Designing a minibinder for a winged helix-turn-helix domain

A tyrosine on a short helix marks this site on a winged helix-turn-helix domain-containing protein from Microbacterium. Nearby lie a loop and another helix bearing a lysine, an isoleucine and a serine. Every structure and outcome here is predicted, and none rests on binding measurements.

Target: MPVYAVPSLSPEVERAINVLGANAARLAVLGFIARHPGSLVSEIAEGTGLAVGTVKIHVSALTALEVLDPDPAVSVPYADRRGRHTRYTARVDALTAHYRDLGKLLGLTK

Starting binder: SPELIGRWDREVRRLVAGMSPSLSAEEKRAALLRLADAALKELAKTDFTERDDDALLGVFLEGAEEIAEGDPALAHLPEDVAEIFTNFWEKLNQ

Computed backbone of the complex, before any changes:
């Protein structure tokens, strides 16, 4: 049972929360990728200690949130991948923007 | 392939809505995973992309979450779904 009403935050802040504040596993996945550009799901799972399925859930969500650059791109037909597994790189510009949006909410940045 | 994704969305919603409360956790899990396997096999017959896979995964994750809300023994069902998808891709790349 909720104790408080759920506040209405701006779409920018809600998106930043979904990227950076949704849960510890998502943040761990994102942090690993940021430190290890071009990581495979298997490498992320090994490095974070998370199950492969958990990593897949979060990389799919983070890609949809446009904070990861998959290689090959999500639009490439599977036949054209030539057997390559997707490697993920973090979009530092997008992450910086989300971090800044949270800072604005808290009065930490101008 | 929006049409294929939409059809599987309806199939998953039908499965979840019709799921008997008398089914064991194992039976509920097996029902969803069988459907996911069938969906992946159908997707593989098309000129699909990772976007199609991610969309189909989203459909099955939503179903898994709804089933798990009704049965705490299935808290890991979303991870099981994602693992089926990941393993399917690994087999296609061999």
């Amino acid at each position: 049972m909720p104790v408080y009403a759920v506040p209405s935050l701006s779409p920018e802040v809600e998106r930043a929360i979904n990227v950076l504040g949704a849960n510890a596993a998502r943040l761990a996945v994102l942090g690993f990728i940021a430190r290890h550009p071009g990581s495979l799901v298997s490498e992320i799972a090994e490095g974070t200690g998370l199950a492969v399925g958990t990593v897949k859930i979060h990389v799919s969500a983070l890609t949809a949130l446009e904070v990861l650059d998959p290689d090959p791109a999500v639009s490439v037909p599977y036949a054209d991948r030539r057997g390559r597994h997707t490697r993920y790189t973090a979009r530092v510009d997008a992450l910086t923007a989300h971090y800044r949006d949270l800072g604005k909410l808290l009065g930490l940045t101008k | 392939s929006p049409e294929l994704i939409g059809r599987w969305d309806r199939e998953v919603r039908r499965l979840v809505a019709g799921m008997s409360p008398s089914l064991s956790a194992e039976e509920k899990r097996a029902a969803l995973l069988r459907l996911a396997d069938a969906a992946l096999k159908e997707l593989a017959k098309t000129d699909f992309t990772e976007r199609d896979d991610d969309a189909l995964l989203g459909v099955f994750l939503e179903g898994a979450e709804e089933i798990a809300e009704g049965d705490p023994a299935l808290a890991h069902l979303p991870e099981d779904v994602a693992e089926i998808f990941t393993n399917f891709w690994e087999k296609l790349n061999q």

Each step makes substitutions in the parent, the best design so far. Substituted residues always belong to the binder, and the residues they touch belong to the target.

1. Q: Phe48, in a binder loop, rests against the target's Tyr78 and shares a backbone hydrogen bond with it. Would F48G help or hurt the interaction? A: Hurt, the prediction says, and no reliable pose emerges. Glycine probably costs both the ring contact and some loop rigidity.

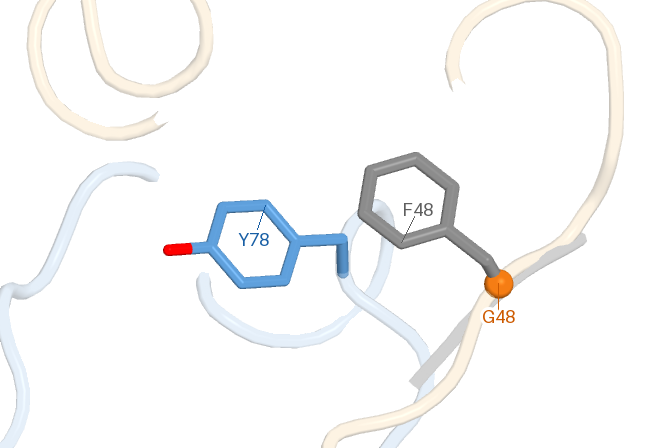
F48G overlaid on the parent's pose near Tyr78, with the old side chain gray, the new residue orange and the target's residues blue. Throughout, dashed lines are the polar contacts of just the one model drawn; only those that persist from model to model count as bonds in the text.

2. Q: Phe48 lies against Tyr78, while Leu61 contacts Ile57 and the binder's Pro78 grazes it. Do F48Y, L61R and P78D make the binder less effective? A: Yes, predicted binding is weaker, with no dependable pose. Two new charges beside a hydrophobic isoleucine may be responsible, though the substitutions cannot be separated.

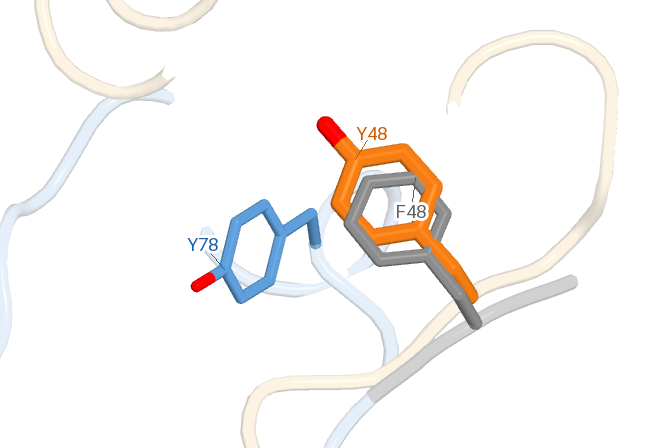
F48Y beside the target's Tyr78.

3. Q: Arg51 contacts Val74 and bonds to its backbone, Asp54 pairs with Lys56 and hydrogen-bonds to Ser60, and Trp89 touches Tyr78. Do R51K, D54N and W89I reduce affinity? A: No, predicted affinity rises greatly, and this becomes the parent. Lys51 and Ile89 keep the old contacts. Asn54 gives up the salt bridge but nestles against Ser60, still hydrogen-bonded. The binder's Thr49 gains a hydrogen bond to Val74's backbone, and its Asp53 now touches and hydrogen-bonds to Tyr78. The interface may settle better, but no single substitution can claim the credit.

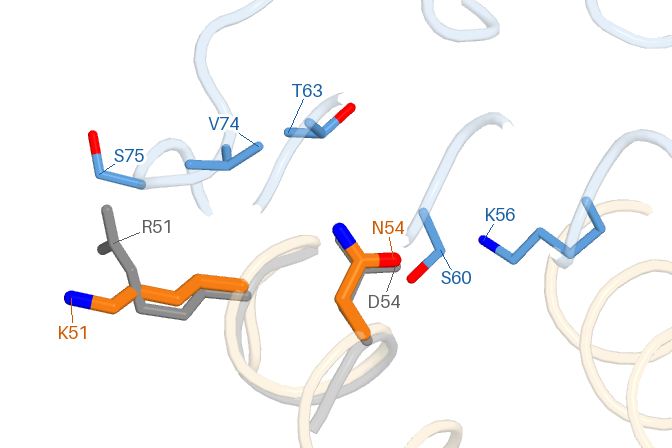
D54N and R51K with the target's Lys56, Ser60 and Val74.

4. Q: Leu57 rests on Lys56, Leu61 on Ile57 and Ile89 on Tyr78. Could L57A, L61F and I89L tighten the hold? A: No, the modelled hold is much looser, and the pose is uncertain. Reshaping three hydrophobic contacts at once probably spoils the fit.

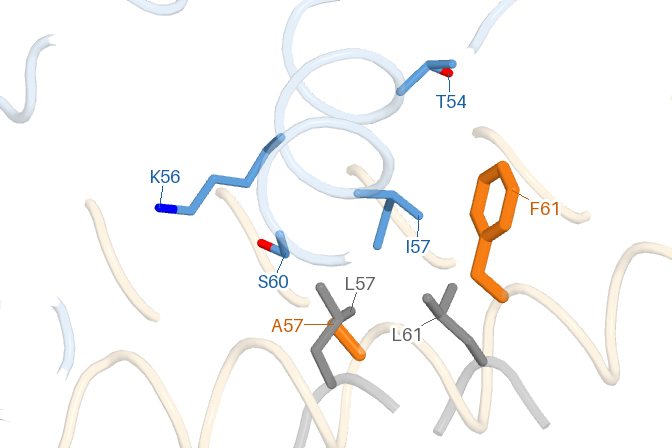
L61F and L57A near the target's Lys56, Ile57 and Ser60.

5. Q: Leu57, on the binder's third helix, contacts Lys56. Does L57F give better affinity than the parent has? A: No, computed affinity is poorer. The ring reaches Lys56, Ile57 and Ser60, but the binder's Asp53 loses its salt bridge to Lys56 and Asn54 leaves Ser60. The added bulk seems to displace useful polar contacts.

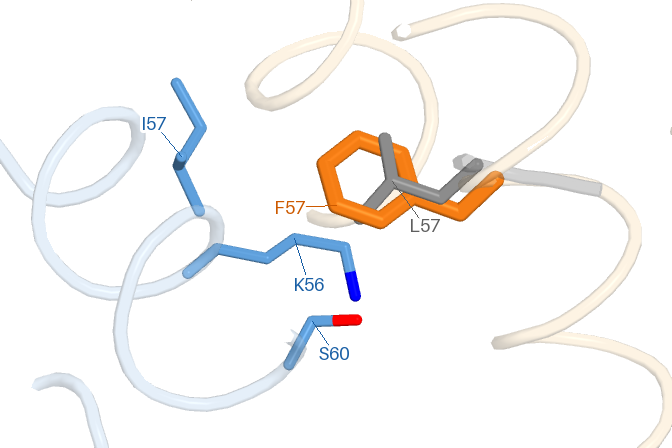
L57F with the target's Lys56, Ile57 and Ser60.

6. Q: The binder's Pro78, on its fourth helix, only brushes Ile57. What does P78L do to binding? A: It leaves predicted binding about unchanged, so the parent stays. Leucine also just brushes Ile57, suggesting a peripheral position.

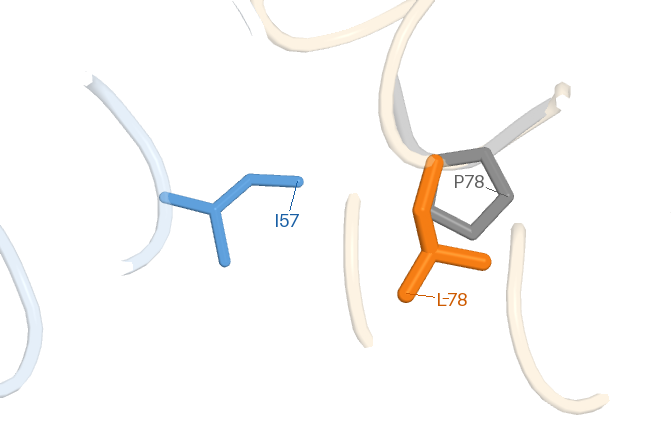
P78L near the target's Ile57.

7. Q: Phe48 contacts Tyr78, and Asn93 meets Gly83 and His85. Glu50 pairs with Arg81, touches Tyr78, and hydrogen-bonds to the target's Thr86, Tyr88 and Val74 backbone. Would F48Y, E50R and N93Y help or hurt? A: They hurt badly in the model, leaving no trustworthy pose. A positive charge facing Arg81 is the likeliest cause, though it is not tested alone.

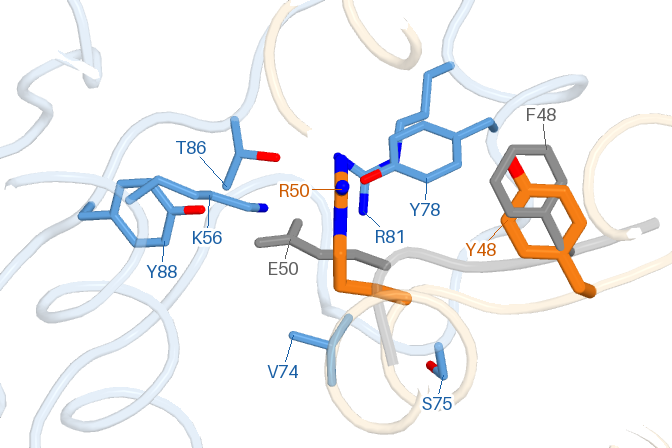
E50R and F48Y overlaid on the parent's pose near the target's Tyr78, Arg81, Thr86 and Tyr88.

8. Q: Asn54 hydrogen-bonds to Ser60, Glu79 touches Thr54 and Ile57, and the binder's Thr86 rests on Val52. Do N54D, E79D and T86D make the binder less effective? A: Yes, it is predicted to be far less effective, with no settled pose. A charge against hydrophobic Val52 could be costly, as could the shorter reach at 79 or the loss of Asn54.

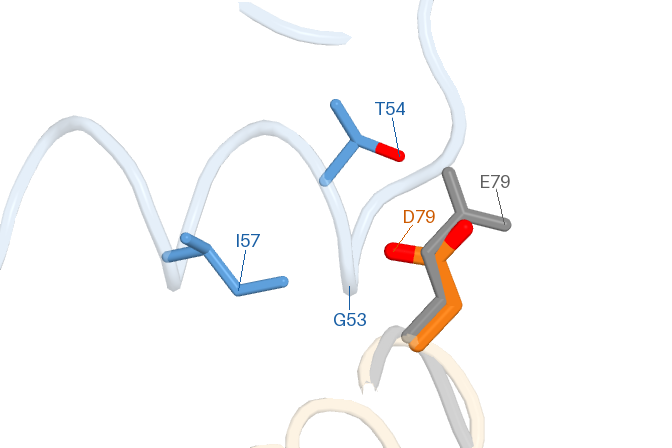
E79D overlaid on the parent's pose near the target's Gly53, Thr54 and Ile57.

9. Q: Lys51 contacts Val74, Pro78 skims Ile57, and Ala82 sits against Gly53, Lys56 and Ile57. Do K51G, P78R and A82F reduce affinity? A: Yes, predicted affinity falls sharply, and no convincing pose appears. Phenylalanine may not fit alanine's space, while glycine may loosen the start of the binder's third helix.

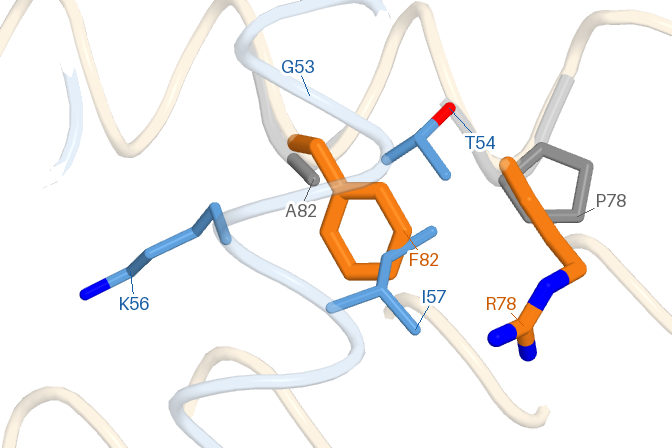
A82F and P78R overlaid on the parent's pose near the target's Gly53, Lys56 and Ile57.

10. Q: Glu50 bonds to Val74, Arg81, Thr86 and Tyr88 of the target, Asp53 links Lys56 and Tyr78, and Glu83 grazes Gly53. Could E50D, D53S and E83N tighten the hold? A: No, a much looser hold is expected. Asp50 keeps the Arg81 salt bridge but loses Tyr88 and Tyr78, and Ser53 makes no lasting contact. New hydrogen bonds, including one from Asn83 to Gly53's backbone, apparently cannot offset the lost reach.

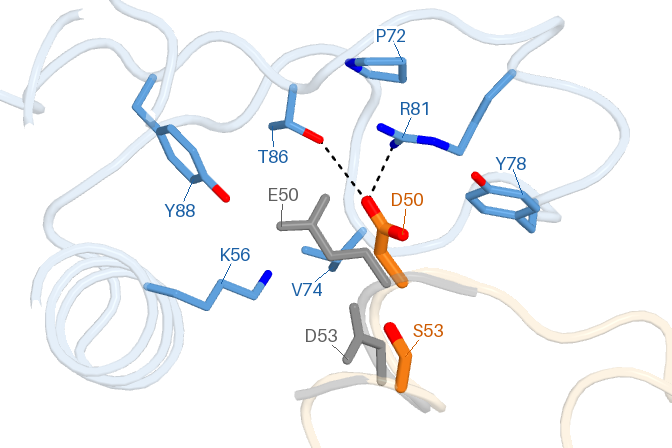
E50D and D53S with the target's Lys56, Tyr78, Arg81 and Tyr88.

11. Q: Lys51 lies along Val74, Asp53 pairs with Lys56, and Glu83 hardly meets Gly53. Do K51E, D53Y and E83Q improve on the parent's affinity? A: No, computed affinity is far poorer, and the pose is unreliable. Tyrosine cannot supply the salt bridge, which may explain part of the loss.

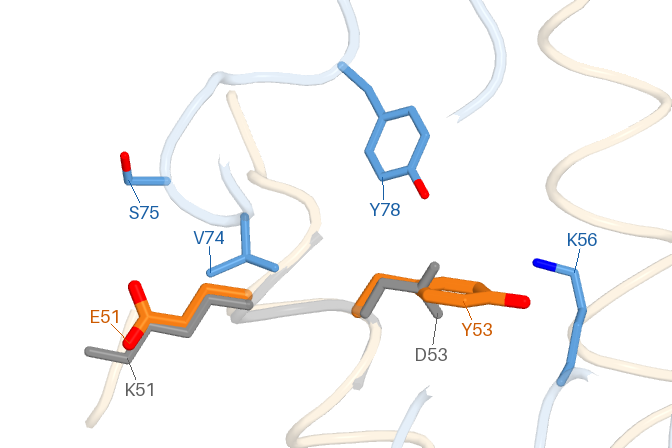
D53Y and K51E near the target's Lys56, Val74 and Tyr78.

12. Q: Glu79 contacts Thr54 and Ile57. What does E79K do to binding? A: It severely impairs predicted binding. Lysine only skims Ala51, Gly53, Thr54 and Ile57, and the binder's Asn54 loses Ser60. This is the start of a target helix, whose partial positive charge probably suits an acid better.

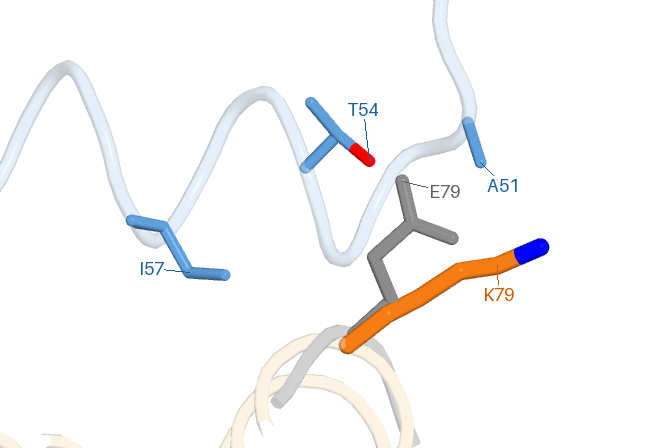
E79K near the target's Ala51, Thr54 and Ile57.

13. Q: Pro78 brushes Ile57, Ala82 lies against Gly53, Lys56 and Ile57, and Ile89 touches Tyr78. Would P78E, A82P and I89W help or hurt? A: The model says they hurt greatly, and it finds no firm pose. Proline at 82 could distort the binder's fourth helix, although the other substitutions may contribute.

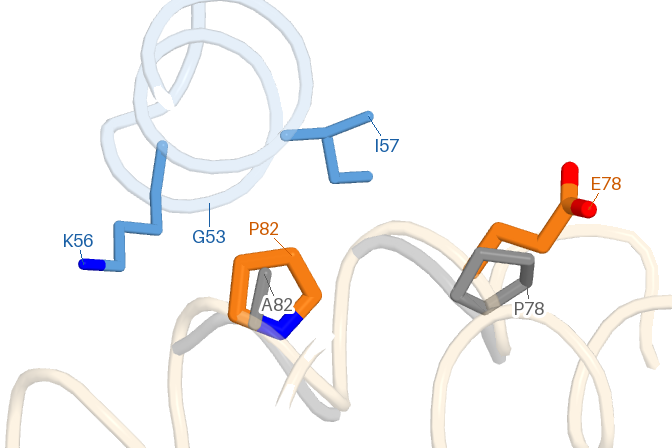
A82P and P78E overlaid on the parent's pose near the target's Gly53, Lys56 and Ile57.

14. Q: Asp53 bridges Lys56 and Tyr78, Glu79 meets Thr54 and Ile57, and Glu83 grazes Gly53. Do D53N, E79F and E83Q make the binder less effective? A: Yes, much less effective by prediction, with the pose in doubt. Removing three negative charges around the helix carrying Lys56 plausibly weakens attraction.

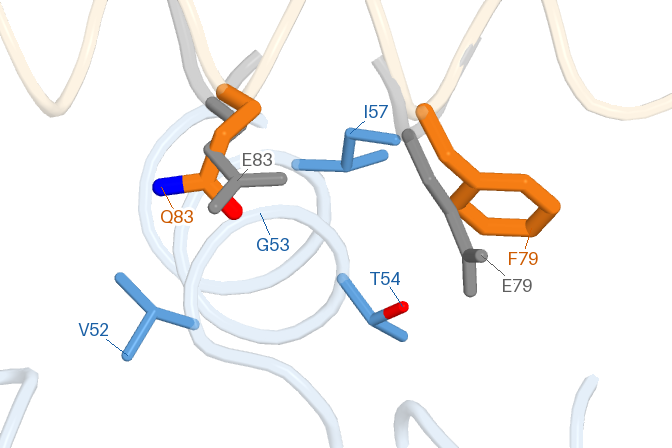
E79F and E83Q near the target's Gly53, Thr54 and Ile57.

15. Q: Ala82 faces Gly53, Lys56 and Ile57. Does A82E reduce affinity? A: Yes, predicted affinity drops steeply, and no credible pose remains. Despite the nearby lysine, the gap seems too narrow for a long, charged side chain.

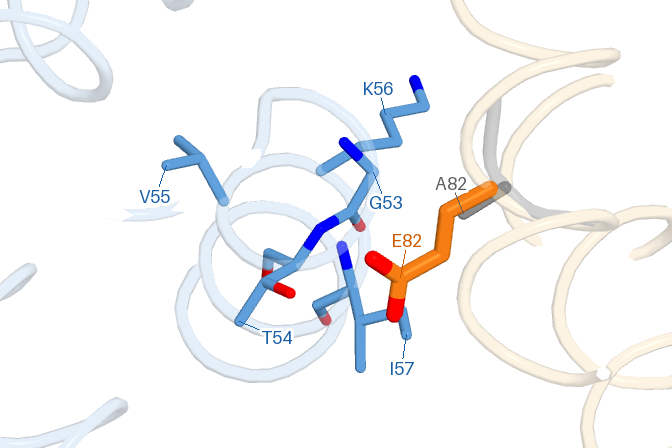
A82E overlaid on the parent's pose near the target's Gly53, Lys56 and Ile57.

16. Q: Leu57 touches Lys56, Leu61 touches Ile57, and Ile89 touches Tyr78. Could L57H, L61G and I89V tighten the hold? A: No, the modelled hold is far looser. Val89 still meets Tyr78, but His57 merely brushes Ile57, Gly61 has no stable partner, and the binder's Asn54 loses its hydrogen bond to Ser60. Lost hydrophobic cover from the leucines is a likely cause.

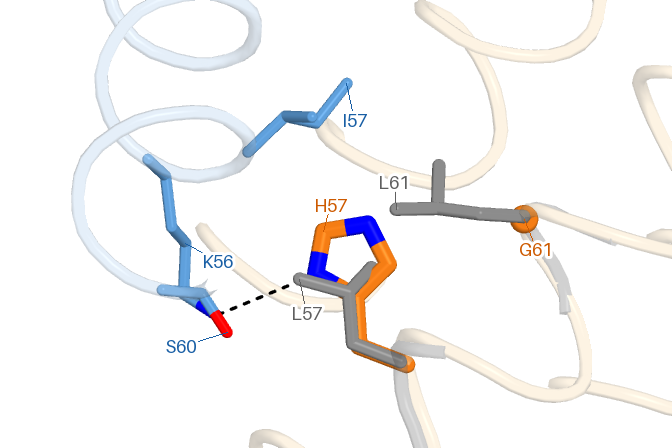
L57H and L61G with the target's Lys56, Ile57 and Ser60.

17. Q: Asp53 forms a salt bridge with Lys56 and both touches and hydrogen-bonds to Tyr78. Does D53E give better affinity than the parent has? A: Yes, predicted affinity is better, and this becomes the parent. Glu53 keeps both bonds, though it packs less against Tyr78. Its extra length may ease their geometry, but the contacts alone do not explain the gain.

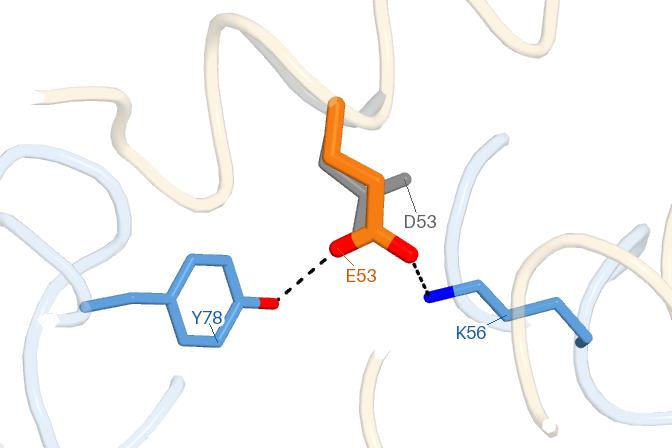
D53E with the target's Lys56 and Tyr78.

18. Q: Ala82 presses against Gly53, Lys56 and Ile57. What does A82G do to binding? A: It enhances predicted binding and is carried forward. Glycine scarcely touches those residues, while the binder's Glu79 gains contact with Ala51 and Gly53. Removing the methyl group may let the helices sit closer, consistent with the poor showing of every larger residue tried here.

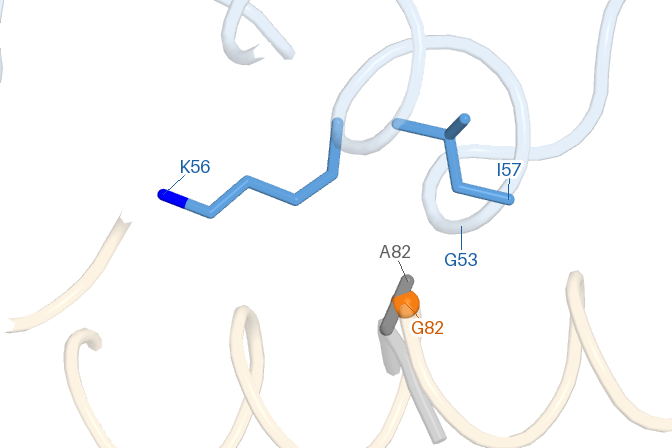
A82G beside the target's Gly53, Lys56 and Ile57.

19. Q: Leu57 rests on Lys56 in a parent that now carries Glu53 and Gly82. Would L57F help or hurt? A: Neither, really: predicted binding is similar, and the parent stays. As in step 5, the ring reaches Lys56, Ile57 and Ser60 while the binder's Asn54 loses Ser60. This time the salt bridge to Lys56 survives, perhaps because Glu53 is longer, which could explain the milder result.

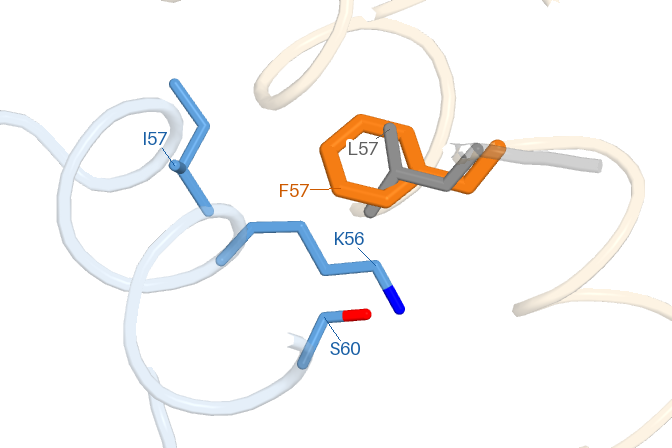
L57F with the target's Lys56, Ile57 and Ser60.

The best design comes from step 18 and carries R51K, D53E, D54N, A82G and W89I. It has a confidently modelled interface and is predicted to bind far better than the starting binder.

Final binder: SPELIGRWDREVRRLVAGMSPSLSAEEKRAALLRLADAALKELAKTDFTEKDENALLGVFLEGAEEIAEGDPALAHLPEDVGEIFTNFIEKLNQ

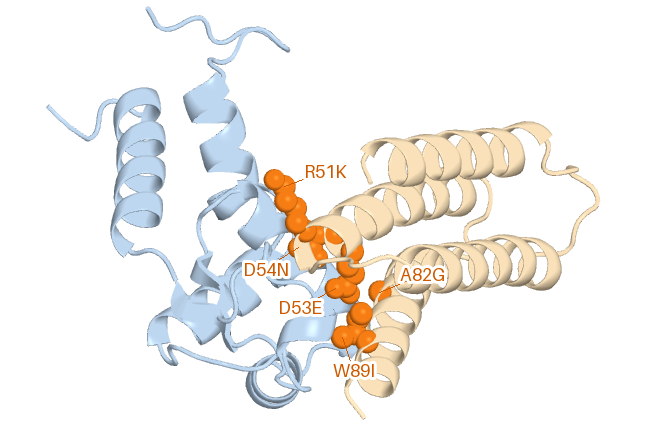
The final complex, with the target pale blue, the binder pale orange and side chains that differ from the start as orange spheres.

The predictions favor a binder that surrounds the target's Tyr78 with hydrophobic side chains, including an aromatic ring at 48 and isoleucine at 89, while residues 49 to 51 hydrogen-bond to Val74's backbone. They favor glutamates at 50, for the target's Arg81, Thr86 and Tyr88, at 53, for Lys56 and Tyr78, and at 79, for the helix start around Gly53. Along that target helix, the preferred design offers Asn54 to Ser60, leucines at 57 and 61 to Lys56 and Ile57, and glycine at 82, although the support for Asn54, Leu61 and Ile89 comes only from combined substitutions. The predictions argue against glycine at 48, lysine at 79 and larger residues at 82, and find no gain from phenylalanine at 57. Less certainly, they discourage shortening or reversing the acid at 50 and removing the charge at 53.